# Substitutions in a minibinder against LSM3A

The surface of the Sm-like protein LSM3A covered here is made mostly of β-strands, with exposed phenylalanines among smaller hydrophobic and charged residues. A 71-residue minibinder meets it with a loop that pairs with the target's backbone, supported by helices and strands.

Target sequence: MSVEEDATVREPLDLIRLSIEERIYVKLRSDRELRGKLHAFDQHLNMILGDVEEVITTIEIDDETYEEIVRTTKRTVPFLFVRGDGVILVSPPLRTT

Starting binder sequence: QIEYEDVPVATDEEAVAILRRMGDEGRVYSDDGPISDEEIPEAVRVVRRSHERRGAPGPPRLRVRVAVLRQ

Here is the predicted structure of the unmutated complex.
Amino acid sequence: MSVEEDATVREPLDLIRLSIEERIYVKLRSDRELRGKLHAFDQHLNMILGDVEEVITTIEIDDETYEEIVRTTKRTVPFLFVRGDGVILVSPPLRTT
Amino acid sequence: QIEYEDVPVATDEEAVAILRRMGDEGRVYSDDGPISDEEIPEAVRVVRRSHERRGAPGPPRLRVRVAVLRQ
Repeated sequence: MSVEEDATVREPLDLIRLSIEERIYVKLRSDRELRGKLHAFDQHLNMILGDVEEVITTIEIDDETYEEIVRTTKRTVPFLFVRGDGVILVSPPLRTT
Repeated sequence: QIEYEDVPVATDEEAVAILRRMGDEGRVYSDDGPISDEEIPEAVRVVRRSHERRGAPGPPRLRVRVAVLRQ
């Protein structure tokens, strides 16, 4: 008695599970991007990340030239709880070297 | 210097206490800012569900970043 067929989970979440303790990329619906080490996750994509780099991208108009300026702001967060309802994309690391 | 500890959390109450302490120290955030008291139990459930999904033996572990308290 070893493998259970009915208990085998065949979800996209299996790829995320393999990324435990690895740095992943998370795109949030509020124009925020995260890169951090995946400590935990659930089926709702709630996640706990560590050593997080958060990148916020905004487009501003220069008051003097009226040109669009792409501005990025980076922040680091030691421990971040990500609510799954705000997640658009999770990209696990697919690096071979 | 910053150090890591793997803290076993046999019960949700233990994990809540750890996360609450870290949140009080300004080390735990959510996408709305510092983690709220309502979010802490949710974060703990994520840890437990993640552990169960992996089928790992033993209690779940919460890998915490220890704040720098150097002499």

All structures and outcomes here come from computation, and no affinity has been measured. Each mutant is made from and compared with the template, the best design so far. Substitutions always belong to the binder.

## Mutant 1: Arg27Tyr

The binder's loop residue Arg27 forms a backbone hydrogen bond with target Phe79. With tyrosine here, the predicted hold on the target is far looser.

The mutant cannot be placed reliably on the target, so no contacts explain the loss. The starting design remains the template.

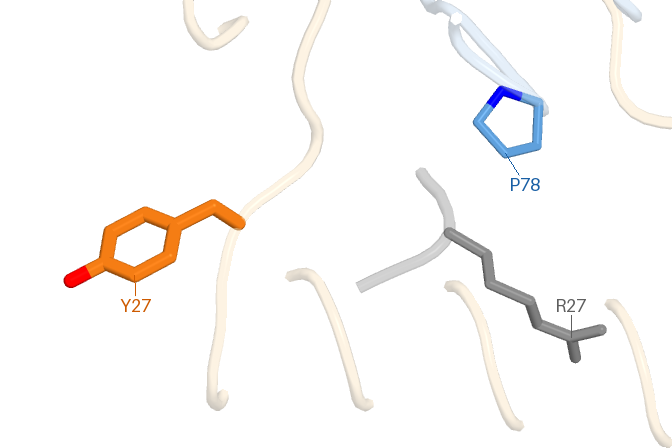
Arg27Tyr overlaid on the starting pose near target Pro78, with the old side chain gray, the new one orange and target residues blue. Only one of the repeated predictions is pictured each time, with dashes for its possible hydrogen bonds; the description keeps to bonds found in a majority of the models.

## Mutant 2: Val28Leu and Arg53Leu

Val28, in the binder's loop, rests against target Phe79, and Arg53, in its second helix, against target Phe41. The mutant is predicted to outperform the template and replaces it.

Leu28 keeps its partner, while Leu53 touches target Phe41 and Asp42. Binder Tyr4 and Arg65 gain contact with target Phe79 as binder Leu62 loses it, and binder Arg49 loses its salt bridge to target Asp42. Leucine plausibly suits both aromatic patches, but neither substitution can be credited alone.

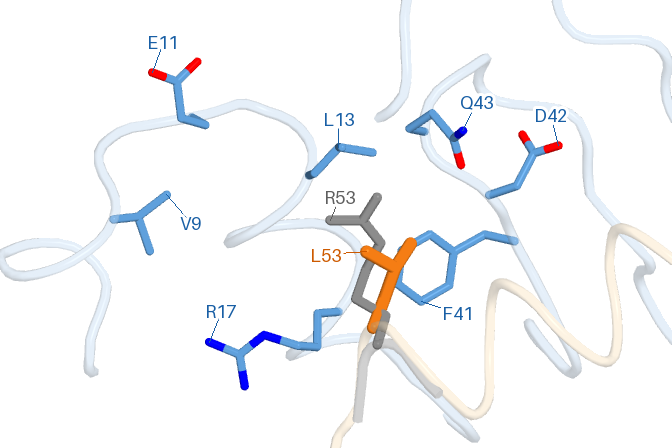
Arg53Leu beside target Phe41 and Asp42.

## Mutant 3: Val44Ala and Arg65Pro

Val44, in the second helix, has no lasting target contact. Arg65, in the second strand, forms a salt bridge with target Asp51 and touches target Pro78 and Phe79. Once both are substituted, the design becomes a tighter binder in the prediction, and the new template.

Ala44 also lacks a steady partner, and Pro65 retains only target Phe79. These contacts do not explain the gain.

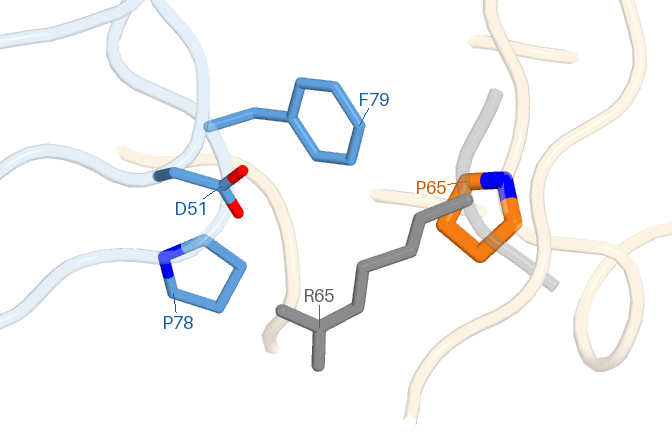
Arg65Pro with target Asp51, Pro78 and Phe79.

## Mutant 4: Asp31Trp and Pro65Tyr

The binder's loop residue Asp31 only grazes target Arg32, Phe81 and Arg83, while Pro65 lies against target Phe79. Predicted affinity following these substitutions turns out lower, and both are dropped.

Trp31 contacts target Leu28, Arg29 and Arg32, with its backbone hydrogen-bonded to the last. Tyr65 touches target Pro78 and Phe79, while binder Tyr4 leaves that phenylalanine. Either large ring may disturb the existing fit.

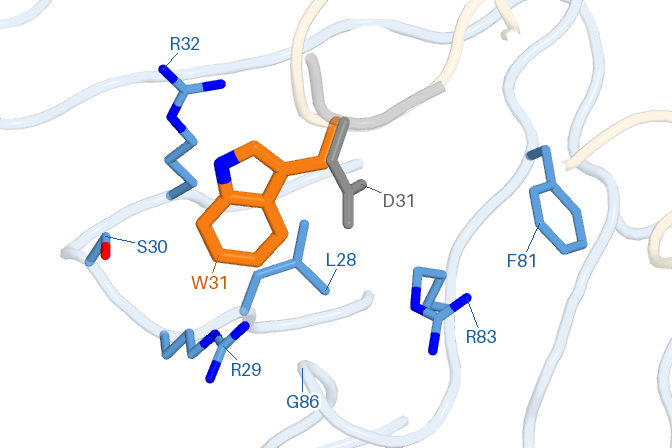
Asp31Trp near target Leu28, Arg29 and Arg32.

## Mutant 5: Leu28Ile and Arg54Gln

Binder Leu28 touches target Phe79, and Arg54, in the second helix, touches target Ile20. As a result of the two substitutions, predicted affinity is neither appreciably gained nor lost, so the template stays.

Both new residues keep the same partners, suggesting that the contact with target Ile20 needs no positive charge.

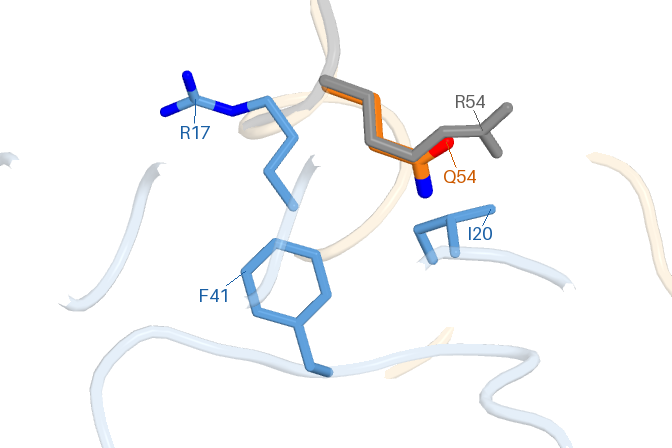
Arg54Gln with target Arg17, Ile20 and Phe41.

## Mutant 6: Asp31Glu

Binder Asp31 sits at the fringe of target Arg32, Phe81 and Arg83. Lengthening it to glutamate yields a binder predicted to be about equivalent to the template, which is retained.

Glu31 hydrogen-bonds to target Ser30 and meets target Arg32 through packing and a backbone hydrogen bond. Such polar contacts may merely repay the cost of displacing water.

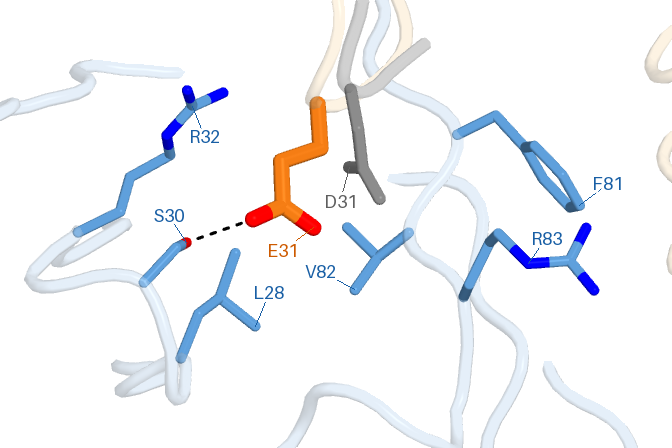
Asp31Glu near target Ser30 and Arg32.

## Mutant 7: Arg27Tyr

Arg27Tyr returns on the current template, where Arg27 still pairs with the backbone of target Phe79. The effect on the binder's predicted hold is to tighten it, and this mutant becomes the template.

Tyr27 preserves the backbone bond and lies against target Pro78, which binder Ile2 now also reaches. Binder Arg49 loses a hydrogen bond to target Gln43. Aromatic rings pack well on proline, a likely source of the gain. The contrast with mutant 1 suggests that this benefit depends on the intervening substitutions.

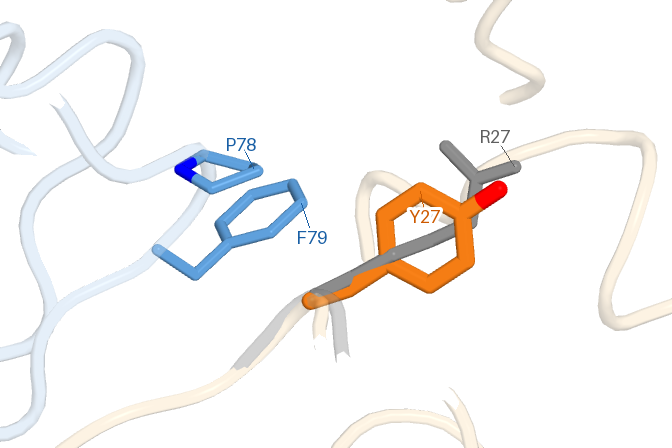
Arg27Tyr beside target Pro78 and Phe79.

## Mutant 8: Leu28Ile and Arg63Tyr

Binder Leu28 and Arg63 both touch target Phe79, and Arg63, in the second strand, lies near the like charge of target Lys37. The mutant is predicted to underperform the template by a wide margin and is discarded.

Ile28 keeps its contact. Tyr63 hydrogen-bonds to target Lys37 and touches target His39 and Phe79. These contacts look favorable and leave the loss unexplained.

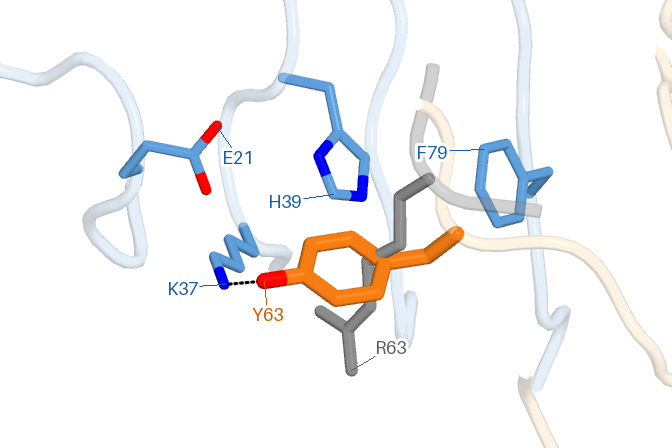
Arg63Tyr among target Glu21, Lys37, His39 and Phe79.

## Mutant 9: Leu28Ile and Arg63Lys

The same two neighbors of target Phe79 change, now with lysine at position 63. Once they are introduced, the modelled binder becomes neither noticeably tighter nor weaker, and the template stands.

Ile28 again keeps its partner. Lys63 remains near target Lys37, forms a salt bridge with target Glu21 and touches target His39 and Phe79. Only position 63 differs from mutant 8, so a flexible, positive side chain appears to suit it better than tyrosine.

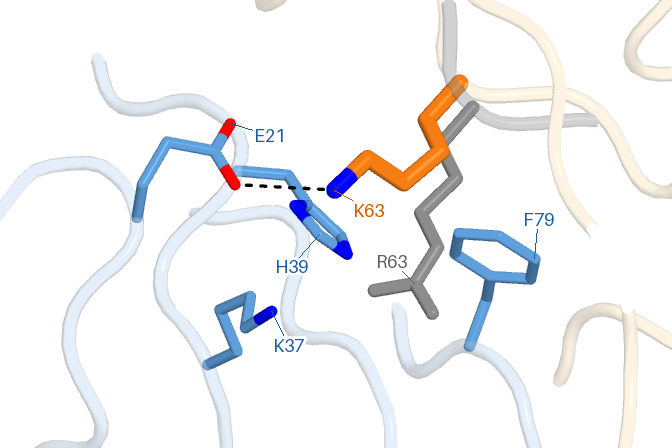
Arg63Lys among target Glu21, Lys37, His39 and Phe79.

## Mutant 10: Tyr29Leu and Ser50Leu

The binder's loop residue Tyr29 touches target Val77 and pairs with the backbone of target Phe79 and Phe81. Ser50, in the second helix, nestles against target Ala40 and Phe41, hydrogen-bonding to the latter's backbone. Computed affinity following the substitutions turns out far lower, and neither is kept.

Leu29 preserves the tyrosine's contacts. Leu50 reaches target Ile20 but loses the hydrogen bonds, and binder Leu53, Arg54 and Arg63 lose contacts too. Bulk at position 50 may displace the helix, although removing the tyrosine ring could also matter.

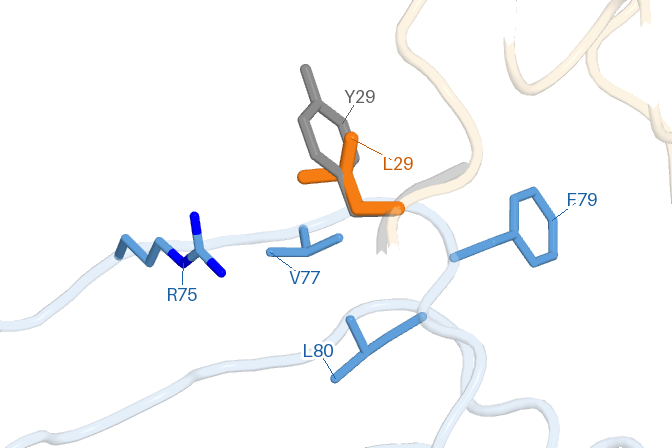
Tyr29Leu near target Arg75, Val77 and Phe79.

## Mutant 11: Leu28Lys

Binder Leu28 makes a hydrophobic contact with target Phe79. As a result of placing lysine here, much predicted affinity is lost, and leucine stays.

Lys28 only brushes target Val77, Phe79 and Leu80. Target Phe79 also loses its backbone bond to binder Tyr27 and its contact with binder Pro65. A charge on this nonpolar patch probably unsettles the loop.

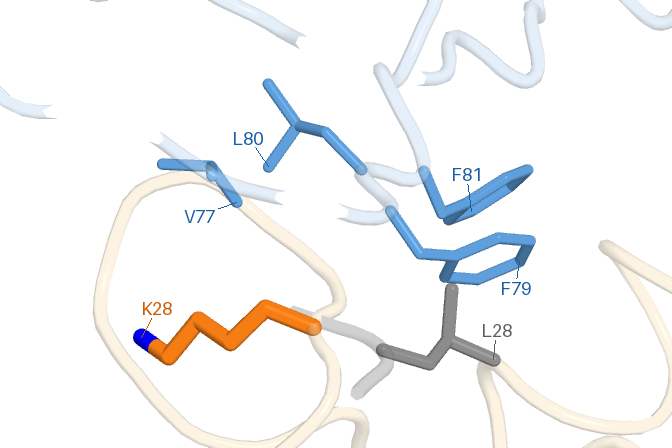
Leu28Lys with target Val77, Phe79, Leu80 and Phe81.

## Mutant 12: Arg49Thr and Ser50Met

In the second helix, Arg49 touches target Asp42, and Ser50 hydrogen-bonds to target Phe41. Applied together, the substitutions yield a binder predicted to be looser, so the template is unchanged.

Thr49 keeps its partner. Met50 spreads over target Ile20, His39, Ala40 and Phe41 without the hydrogen bonds. As in mutant 10, extra packing may not compensate for losing serine, though threonine's share is unknown.

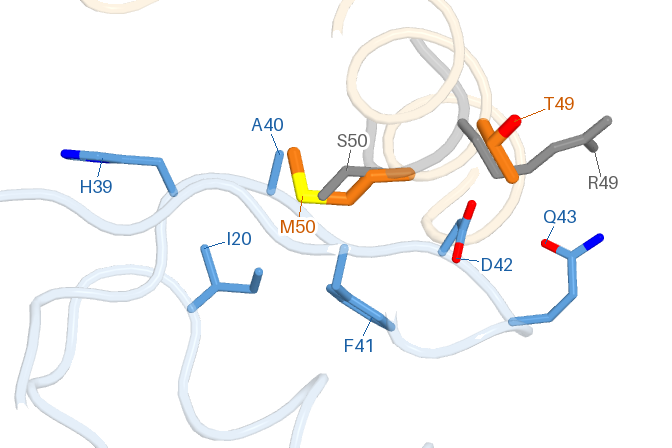
Ser50Met and Arg49Thr near target Ala40, Phe41 and Asp42.

## Mutant 13: Ile35Trp and Ser50Trp

The binder's loop residue Ile35 leans on target Phe81, and Ser50 on target Ala40 and Phe41. With both changed to tryptophan, the predicted hold is far looser, and the pair is dropped.

Trp35 touches target Leu80 and Phe81. Trp50 touches target Ile20 and Ala40 but loses target Phe41. Backbone hydrogen bonds from binder Tyr29 to target Phe81 and from binder Asp31 to target Arg32 also disappear, suggesting that one or both rings wedge the surfaces apart.

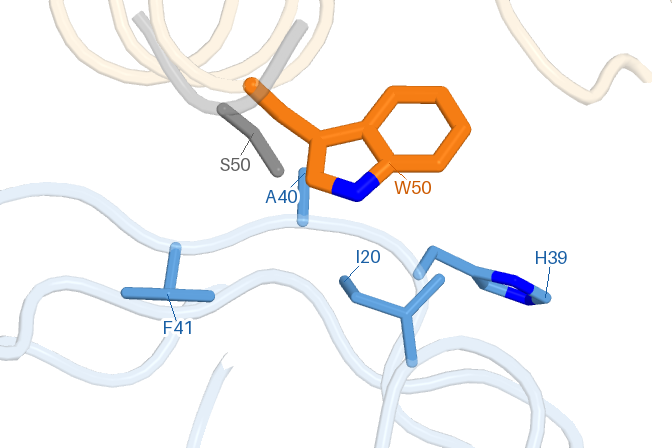
Ser50Trp with target Ile20, His39, Ala40 and Phe41.

## Mutant 14: Leu28Ile

Binder Leu28, against target Phe79, now changes to isoleucine alone. The mutant is predicted to perform like the template and is not adopted.

Ile28 makes the same contact, as befits a similarly hydrophobic isomer. This further implicates Tyr63 in mutant 8.

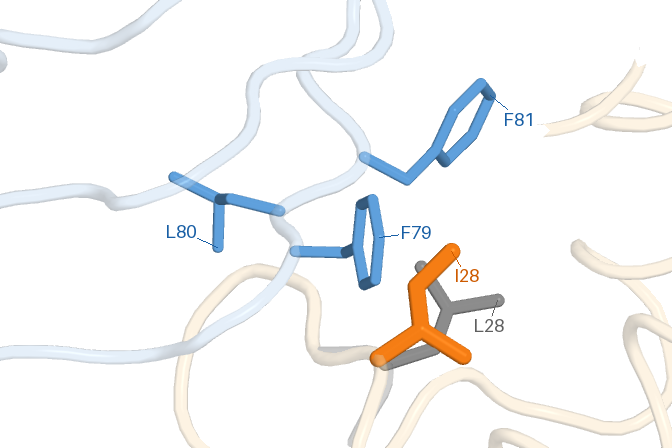
Leu28Ile beside target Phe79, Leu80 and Phe81.

## Mutant 15: Arg54Tyr

In this template, binder Arg54 spans target Ile20 and Phe41. Once tyrosine is introduced, the design is expected to become a weaker binder, so arginine remains.

Tyr54 keeps target Phe41 but trades target Ile20 for Arg17. Binder Ser50 loses its backbone-to-backbone bond with target Phe41, and binder Leu53 and Arg63 lose contacts. The rigid ring may shift the helix where flexible arginine or glutamine does not.

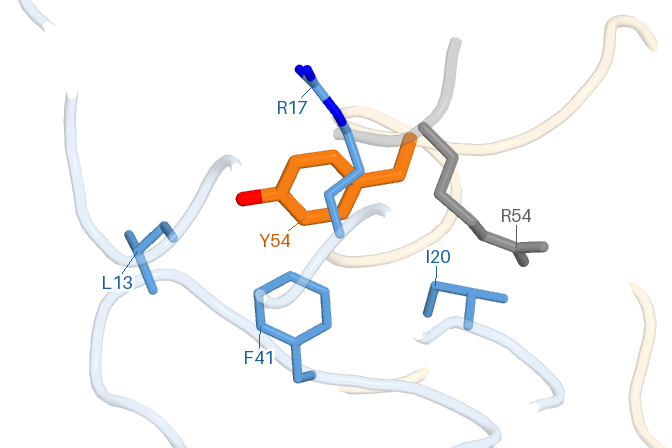
Arg54Tyr near target Arg17, Ile20 and Phe41.

## Mutant 16: Gly26Ser and Leu28Phe

In the binder's loop, Gly26 scarcely reaches target Pro78, while Leu28 contacts target Phe79. Predicted affinity following both substitutions turns out essentially unchanged, and neither is carried forward.

Ser26 stays peripheral, Phe28 touches target Ile48, Phe79 and Phe81, and binder Tyr29 gains target Pro78. Position 28 apparently has room for a ring, without clear benefit in this pairing.

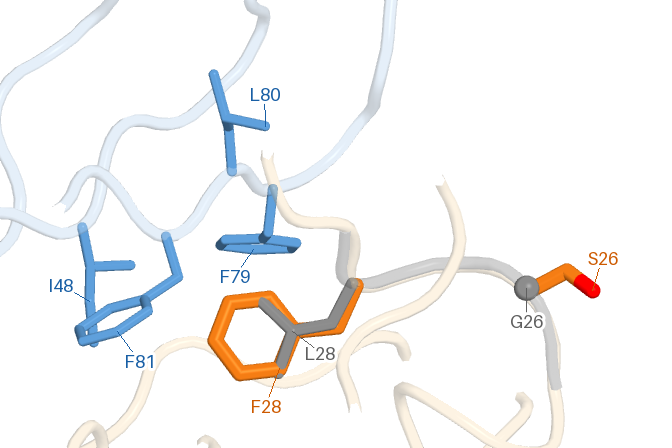
Leu28Phe and Gly26Ser with target Ile48, Phe79 and Phe81.

## The final design and what LSM3A asks of a binder

The best design is mutant 7, carrying Arg27Tyr, Val28Leu, Val44Ala, Arg53Leu and Arg65Pro. Its predicted binding is far better than that of the starting design, and its interface is modelled with confidence.

Final binder sequence: QIEYEDVPVATDEEAVAILRRMGDEGYLYSDDGPISDEEIPEAARVVRRSHELRGAPGPPRLRVPVAVLRQ

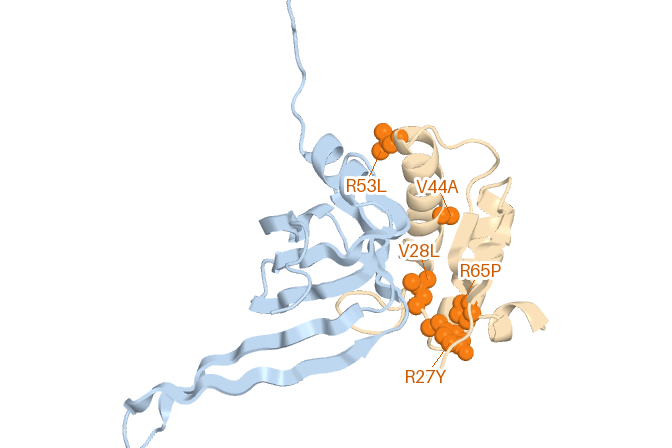
The final complex, with the target pale blue, the binder pale orange and side chains that differ from the start as orange spheres.

The predictions favor a loop whose positions 27 and 29 pair with the backbone of target Phe79 and Phe81. Between them, binder position 28 needs a hydrophobic side chain, with leucine, isoleucine and apparently phenylalanine all serving. Tyrosine at 27 covers target Pro78, but helps only in the later template. Binder Tyr4, Met22 and Pro65 gather around target Phe79, and binder Ile35, Glu39 and Ala43 around target Phe81.

Along the second helix, the favored arrangement has a small, hydrogen-bonding serine at 50 against target Ala40 and Phe41, leucine at 53 and a flexible side chain at 54. On the second strand, position 63 accepts arginine or lysine.

The predictions argue against lysine at binder position 28 and tyrosine at 54 or 63. They probably also disfavor bulk at 50, although it always arrives with another substitution. Extra contacts alone are a poor guide on this surface, especially when they come at the expense of backbone hydrogen bonds.